The target is an acylphosphatase from Thermoanaerobacterium sp. RBIITD.

Target sequence: MMCVLAIININGIVKIEKKMCIRKGCIPTMKKMVHLKLTGYVQGVGLRYSVYRMACNLNITGYAKNLYDGSVEIVAEGDEENIKELIYYIKNGLRWAQVDNVEEKWEDYKGEYSNFDIR

Starting minibinder sequence: PNYYDLTVNAMRDGDELIVLVRARSEEGVRFFMYRVKDFTDEMEKNKEKIIEKIIEDVEKELQ

Co-folded model of the target and the binder:
């Protein structure tokens, strides 16, 4: 039998609780920074706005910027697991974009951004 | 794995509800995404029921 715990943040995320077996040793999370470069059909399709909205929902700061070579640069700071969820969304959740590749360069958290900008 | 922590993030995007599920276990993290199309203000009032159904589907997939 599989036990499930659903935890949902109040700020636009529904809280759902189920009876579960509580597992010891929850994985600690830490703040990180990542530079992403997205290639494919990624400009002119609402990608930066979609990323902005999901980043705000995940308490991620940074920016999304169109580059002259047709790619999109994203800088994201925040909880490492939330950033991984944002990357998953970028790879799988964008309706009008075709993301062919996502380059990831992970770095230590610097706290350089107070919000998420579209540039 | 004997045990999963599920974290659910739901975001309305126009006429859709996008539901991301993060399933964390000792083996790592798995992600699932669901789109609820034609999502109305009426459905917003009852989105917890929709999310509960999604959680059930994730539980089946994790088996």
């Amino acid at each position: 039998m599989m036990c499930v715990l659903a935890i949902i943040n109040i700020n636009g995320i529904v809280k759902i609780e189920k009876k579960m077996c509580i597992r010891k040793g929850c994985i600690p999370t830490m703040k990180k920074m990542v530079h992403l470069k997205l290639t494919g059909y990624v400009q002119g399709v609402g990608l930066r706005y979609s990323v902005y909205r999901m980043a705000c929902n995940l308490n991620i700061t940074g920016y999304a910027k169109n580059l002259y070579d047709g790619s999109v640069e994203i800088v994201a700071e925040g909880d490492e697991e939330n950033i991984k969820e944002l990357i998953y969304y970028i790879k799988n959740g964008l309706r009008w974009a075709q993301v062919d590749n996502v380059e990831e360069k992970w770095e230590d958290y610097k706290g350089e951004y107070s919000n998420f900008d579209i540039r | 794995p004997n045990y999963y922590d599920l974290t659910v993030n739901a975001m309305r995007d126009g006429d859709e509800l996008i539901v991301l599920v993060r399933a964390r276990s000792e083996e790592g993290v798995r992600f699932f995404m669901y789109r609820v199309k034609d999502f109305t203000d009426e459905m917003e009032k009852n989105k917890e029921k929709i999310i509960e159904k999604i959680i059930e589907d994730v539980e089946k997939e994790l088996q």

Every structure and every effect on binding described here comes from computation rather than experiment.

## Variant 1: L20K

L20, on the binder's second strand, rests against target residues M54, E85 and Y88. Applied to the parent sequence (the best design so far, here the starting one), L20K is predicted to strongly disfavor binding, and it is dropped.

The variant has no reliable modelled pose. Lysine might seem a good partner for E85, but the methionine and tyrosine make much of this patch nonpolar, and burying a charge there is probably costly.

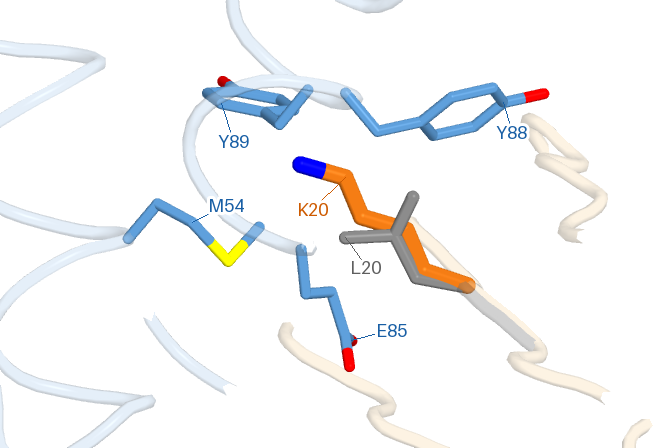
L20K overlaid on the parent's pose near target M54, E85, Y88 and Y89, with the old side chain in gray, the new one in orange and target residues in blue. These views use one predicted model apiece and draw its polar contacts as dashes; a bond that most other predictions lack is treated as absent in the text.

## Variant 2: F31W

On the binder's third strand, F31 lies against target K84, E85 and Y88, and a hydrogen bond involving backbone also links it to Y88. With F31W, predicted binding goes down relative to the parent sequence, so phenylalanine stays.

No dependable pose emerges. Tryptophan's double ring may be too broad to settle against this target helix.

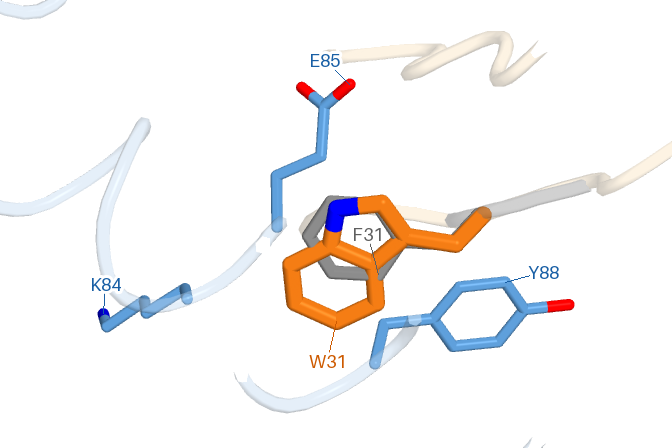
F31W overlaid on the parent's pose beside target K84, E85 and Y88.

## Variant 3: D5H

The binder's D5, on the first strand, only grazes target L5. Predicted binding by the D5H variant resembles that of the parent sequence, and the mutation is not kept.

Histidine makes fuller contact with L5, and binder K47 gains a hydrogen bond to the backbone of target G12. These additions seem too peripheral to matter.

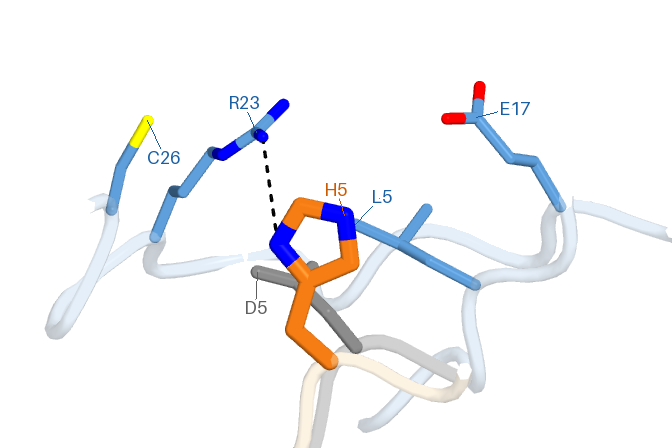
D5H with target L5, E17, R23 and C26.

## Variant 4: R35Y

R35, on the binder's third strand, hydrogen-bonds to the backbone of G93 in a target loop. With R35Y, the binder is expected to bind less tightly, and the parent sequence stands.

The variant's placement is uncertain. Arginine offers hydrogen-bond donors at the end of a flexible chain, well suited to a backbone carbonyl, and a rigid tyrosine probably cannot reproduce that geometry.

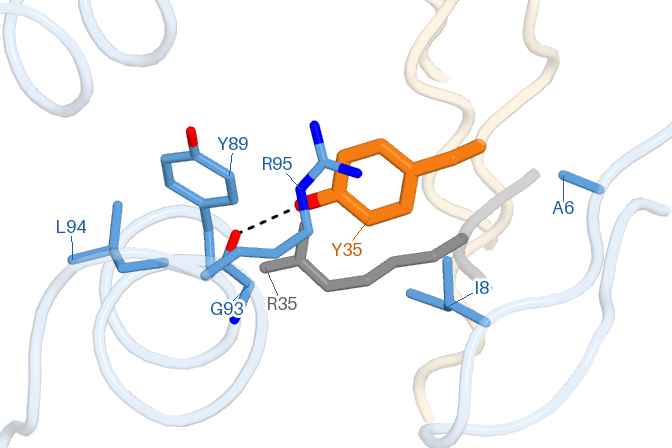
R35Y with target A6, I8, Y89, G93, L94 and R95.

## Variant 5: R35E

Here the same binder arginine, with its bond to target G93, becomes a glutamate. Applied to the parent sequence, R35E is predicted to disfavor binding heavily, and it is discarded.

Again there is no trustworthy pose. A negative charge looks attractive near target R95, but a carboxylate cannot donate a hydrogen bond to a carbonyl. Both substitutions suggest that a well-placed donor matters here.

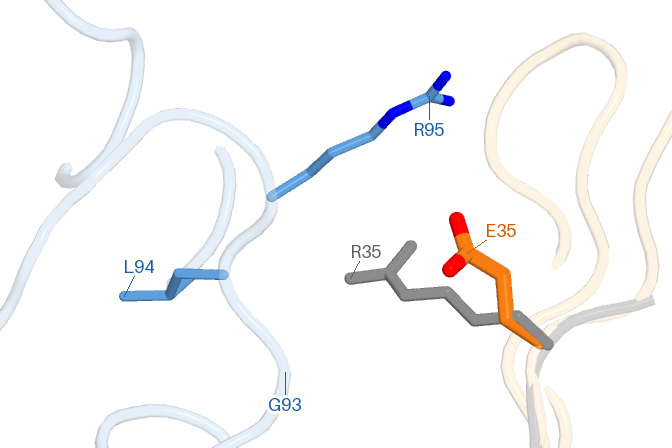
R35E overlaid on the parent's pose near target G93, L94 and R95.

## Variant 6: T7S

T7, on the binder's first strand, brushes target L5 and I7. T7S leaves predicted binding roughly flat against the parent sequence, so threonine remains.

The binder shifts, and the serine now skims target K15, I16 and E17. Binder N9 loses its packing against target L58 and E85, and binder M11 loses target N57. The contacts do not explain why these losses cost so little.

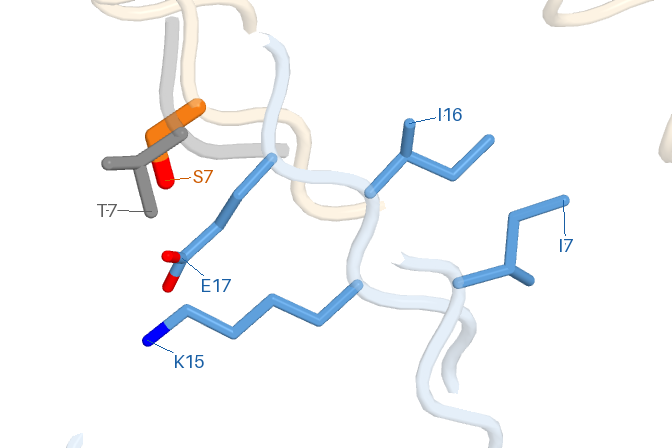
T7S with target I7, K15, I16 and E17.

## Variant 7: F31Y

This mutation adds a hydroxyl to the binder ring that sits against target K84, E85 and Y88. Predicted binding by the F31Y variant surpasses that of the parent sequence, and it becomes the new parent.

In a shifted pose, Y31 keeps E85 and Y88 but gives up K84 and the hydrogen bond. Binder R35 now lies along target R95, while binder K37 comes near that same positive charge and binder N9 slips off target E85. Tyrosine is slimmer than tryptophan and more polar than phenylalanine, which may suit a partly charged surface, though no new contact clearly accounts for the gain.

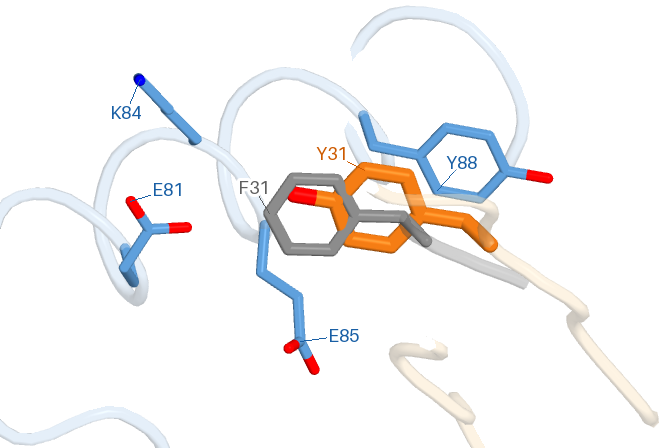
F31Y with target E81, K84, E85 and Y88.

## Variant 8: L6M, Y31I and R35Y

In the current parent, binder L6 pairs its backbone with target A6 and packs against A6 and I8. Binder Y31 covers target E85 and Y88, and binder R35 engages target G93 and R95. With L6M, Y31I and R35Y together, the binder is expected to bind far less tightly, and none is kept.

The complex cannot be modelled with confidence. R35Y was already unfavorable alone, and removing the ring at position 31 may add to the damage, but the individual effects cannot be separated.

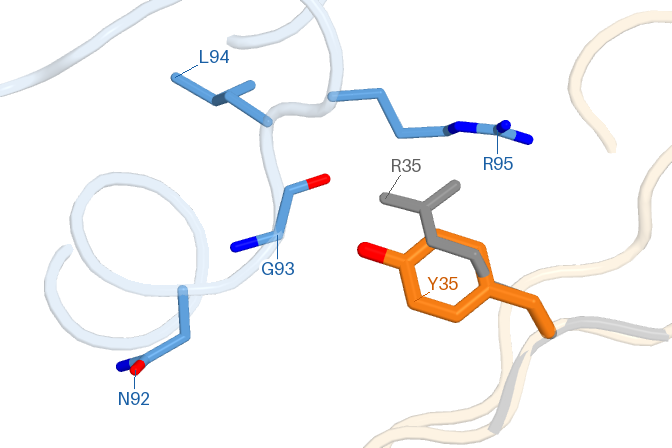
R35Y, from the triple variant, overlaid on the parent's pose near target N92, G93, L94 and R95.

## Variant 9: E16R, I18M and M33F

On the binder's second strand, E16 forms a salt bridge with target R95, and I18 lightly touches target M54 and Y89. Binder M33, on the third strand, rests on target N92 and G93. Applied to the parent sequence, E16R, I18M and M33F are predicted to strongly disfavor binding, so all are dropped.

No convincing pose is found. E16R would turn attraction to R95 into repulsion, and phenylalanine may fit less easily than a pliable methionine. Any of the mutations could be responsible.

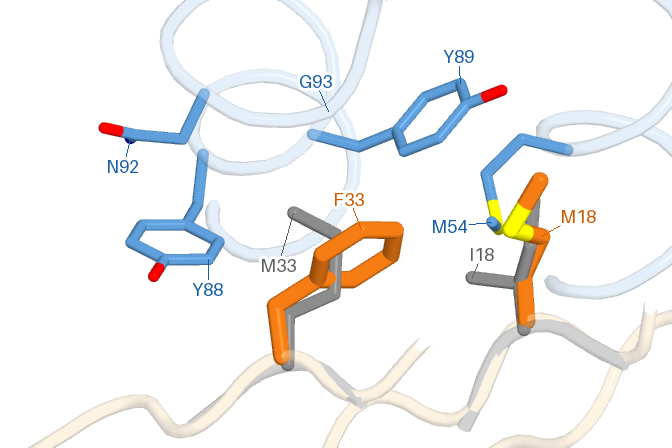
M33F and I18M overlaid on the parent's pose near target M54, Y88, Y89, N92 and G93.

## Variant 10: L6V

L6, on the binder's first strand, contacts target A6 and I8 and shares a backbone hydrogen bond with A6. L6V brings predicted binding down from the parent sequence, and leucine stays.

The pose moves, leaving valine against target V4 without the backbone bond. Binder Y4 and R24 pick up target I27, but binder D13 loses its salt bridge with target R53. The shorter side chain may lack the reach to hold this strand in place.

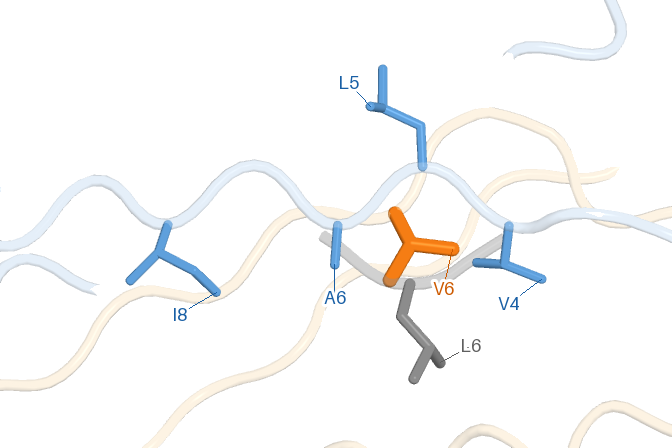
L6V with target V4, L5, A6 and I8.

## Variant 11: R24H

R24, on the binder's second strand, lies against target E81 and forms a salt bridge with it. Predicted binding by the R24H variant exceeds that of the parent sequence, and the mutation is carried forward.

Histidine stays against E81 without the salt bridge. The binder shifts, and its N9 and R22 both gain packing against target E85. The benefit may come from this reseating, which suggests that the salt bridge is dispensable in this background.

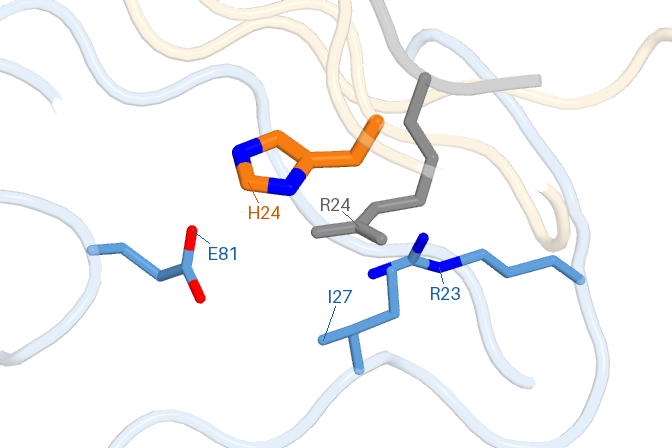
R24H with target R23, I27 and E81.

## Variant 12: Y4E

Y4, in the loop at the binder's N-terminus, makes only glancing contact with target M20 and C21 in the current parent. With Y4E, the binder is expected to bind much less tightly, so tyrosine is retained.

The glutamate finds no lasting partner, and the binder repositions. Its V29 pairs with the backbone of target R23, and its Y34 meets target L5 and I16. Meanwhile, binder N9 loses target N9 and E85, and binder D13 loses target R53. The cost probably lies in this rearrangement, though the old contacts do not reveal what triggers it.

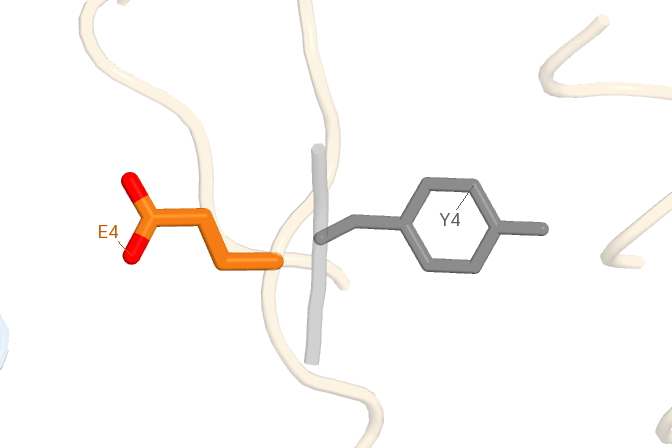
Y4E with the parent binder overlaid on the variant's pose, where no target residue is near enough to draw.

## Variant 13: T7V

Binder T7 now only brushes target I7, and valine replaces its hydroxyl with a methyl group. Applied to the parent sequence, T7V is predicted to disfavor binding sharply, and it is set aside.

V7 makes no consistent target contact. The pose shifts, and binder N9 loses its hydrogen bond to target N9 and its packing against E85. In this background, the small change appears to unseat the first strand.

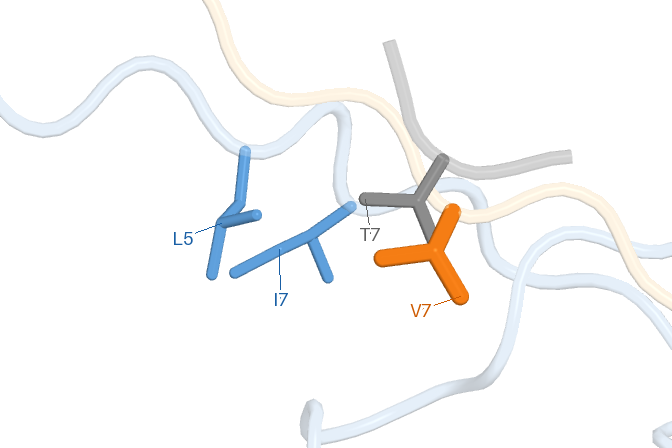
T7V with target L5 and I7.

## Variant 14: T7V, L20I and H24R

In the parent, binder T7 grazes target I7, binder L20 contacts target M54, E85, Y88 and Y89, and binder H24 rests on target E81. With T7V, L20I and H24R combined, predicted binding goes up, and this variant becomes the parent sequence.

V7 now packs against target I7, I20 keeps E85, Y88 and Y89 while releasing M54, and R24 restores the salt bridge to E81. Binder L6, A10 and R22 gain backbone-mediated hydrogen bonds with target L5, N57 and E81, respectively.

T7V was strongly unfavorable alone, and H24R undoes an earlier improvement, so the effects appear to depend on context. Isoleucine may seat the sheet so that valine can reach the target, but L20I is never tested alone, and the credit belongs to the combination.

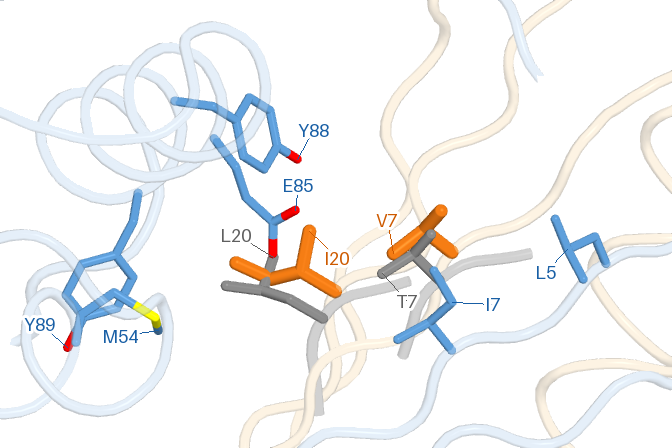
L20I and T7V with target L5, I7, M54, E85, Y88 and Y89.

## Variant 15: A10L, V29E and E44V

Binder A10, on the first strand, hydrogen-bonds through its backbone to target N9, N11 and N57. V29, on the binder's third strand, skims target E81, and E44, on its helix, hydrogen-bonds to target N11. Predicted binding by the A10L, V29E and E44V variant trails far behind that of the parent sequence, and none is adopted.

L10 meets target I8 and keeps N57, but loses the backbone pairing with N9 and N11. E29 puts a negative charge near E81, and V44 has no stable partner. Despite some new contacts elsewhere, binder V7, V8 and R22 lose interactions with target I7, N9 and N82, respectively. Disrupted strand pairing, repulsion and the lost N11 bond could all contribute.

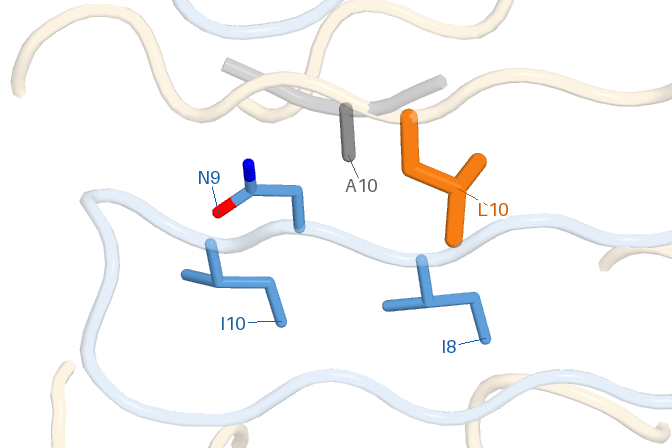
A10L with target I8, N9 and I10.

## Variant 16: R22Y

R22, on the binder's second strand, lies across target E81 and E85, forms a salt bridge with E85, and hydrogen-bonds to N82 and the backbone of E81. With R22Y, the binder is expected to bind far less tightly, and arginine stays.

No reliable pose remains. Tyrosine lacks both the positive charge and the multiple donors that probably make arginine fit this acidic patch.

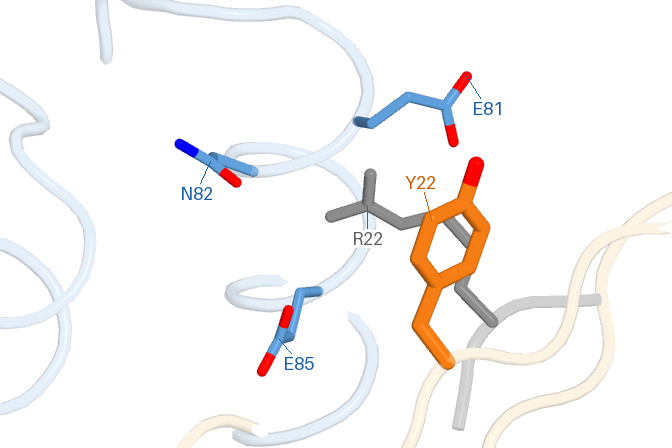
R22Y with target E81, N82 and E85.

## What this target wants

The best design overall is variant 14, which differs from the start by T7V, L20I and F31Y. Its interface is modelled with confidence, and it is predicted to bind far better than the starting design.

Final sequence: PNYYDLVVNAMRDGDELIVIVRARSEEGVRYFMYRVKDFTDEMEKNKEKIIEKIIEDVEKELQ

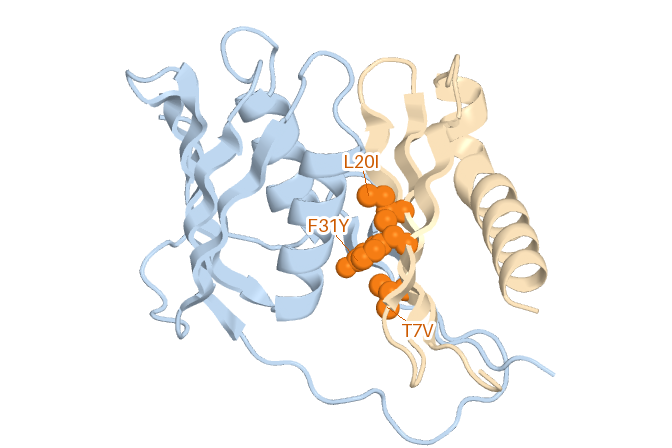
The final complex, with the target in pale blue, the binder in pale orange and the side chains that differ from the start as orange spheres.

The predictions favor a binder whose first strand pairs with the target's backbone from L5 to N11, through binder L6, V8 and A10. Leucine is preferred to valine at position 6, and alanine is the cautious choice at 10. Binder N9 and M11 reach the target's helices, while K47 and I51 cover target I10.

Against target E85, Y88 and Y89, the models favor a branched nonpolar residue at binder position 20, with tyrosine at 31 alongside E85 and Y88. They favor arginine at 22 for the acidic patch and at 35 for the G93 backbone. Position 24 accepts arginine or histidine depending on context, and valine at 7 is favored only together with I20 and R24.

The predictions argue against lysine at binder position 20, tryptophan at 31, glutamate at 4, and replacing the arginine at 22 or 35. They also call for care at lightly touching positions such as 4 and 7, where a single mutation can move the whole binder.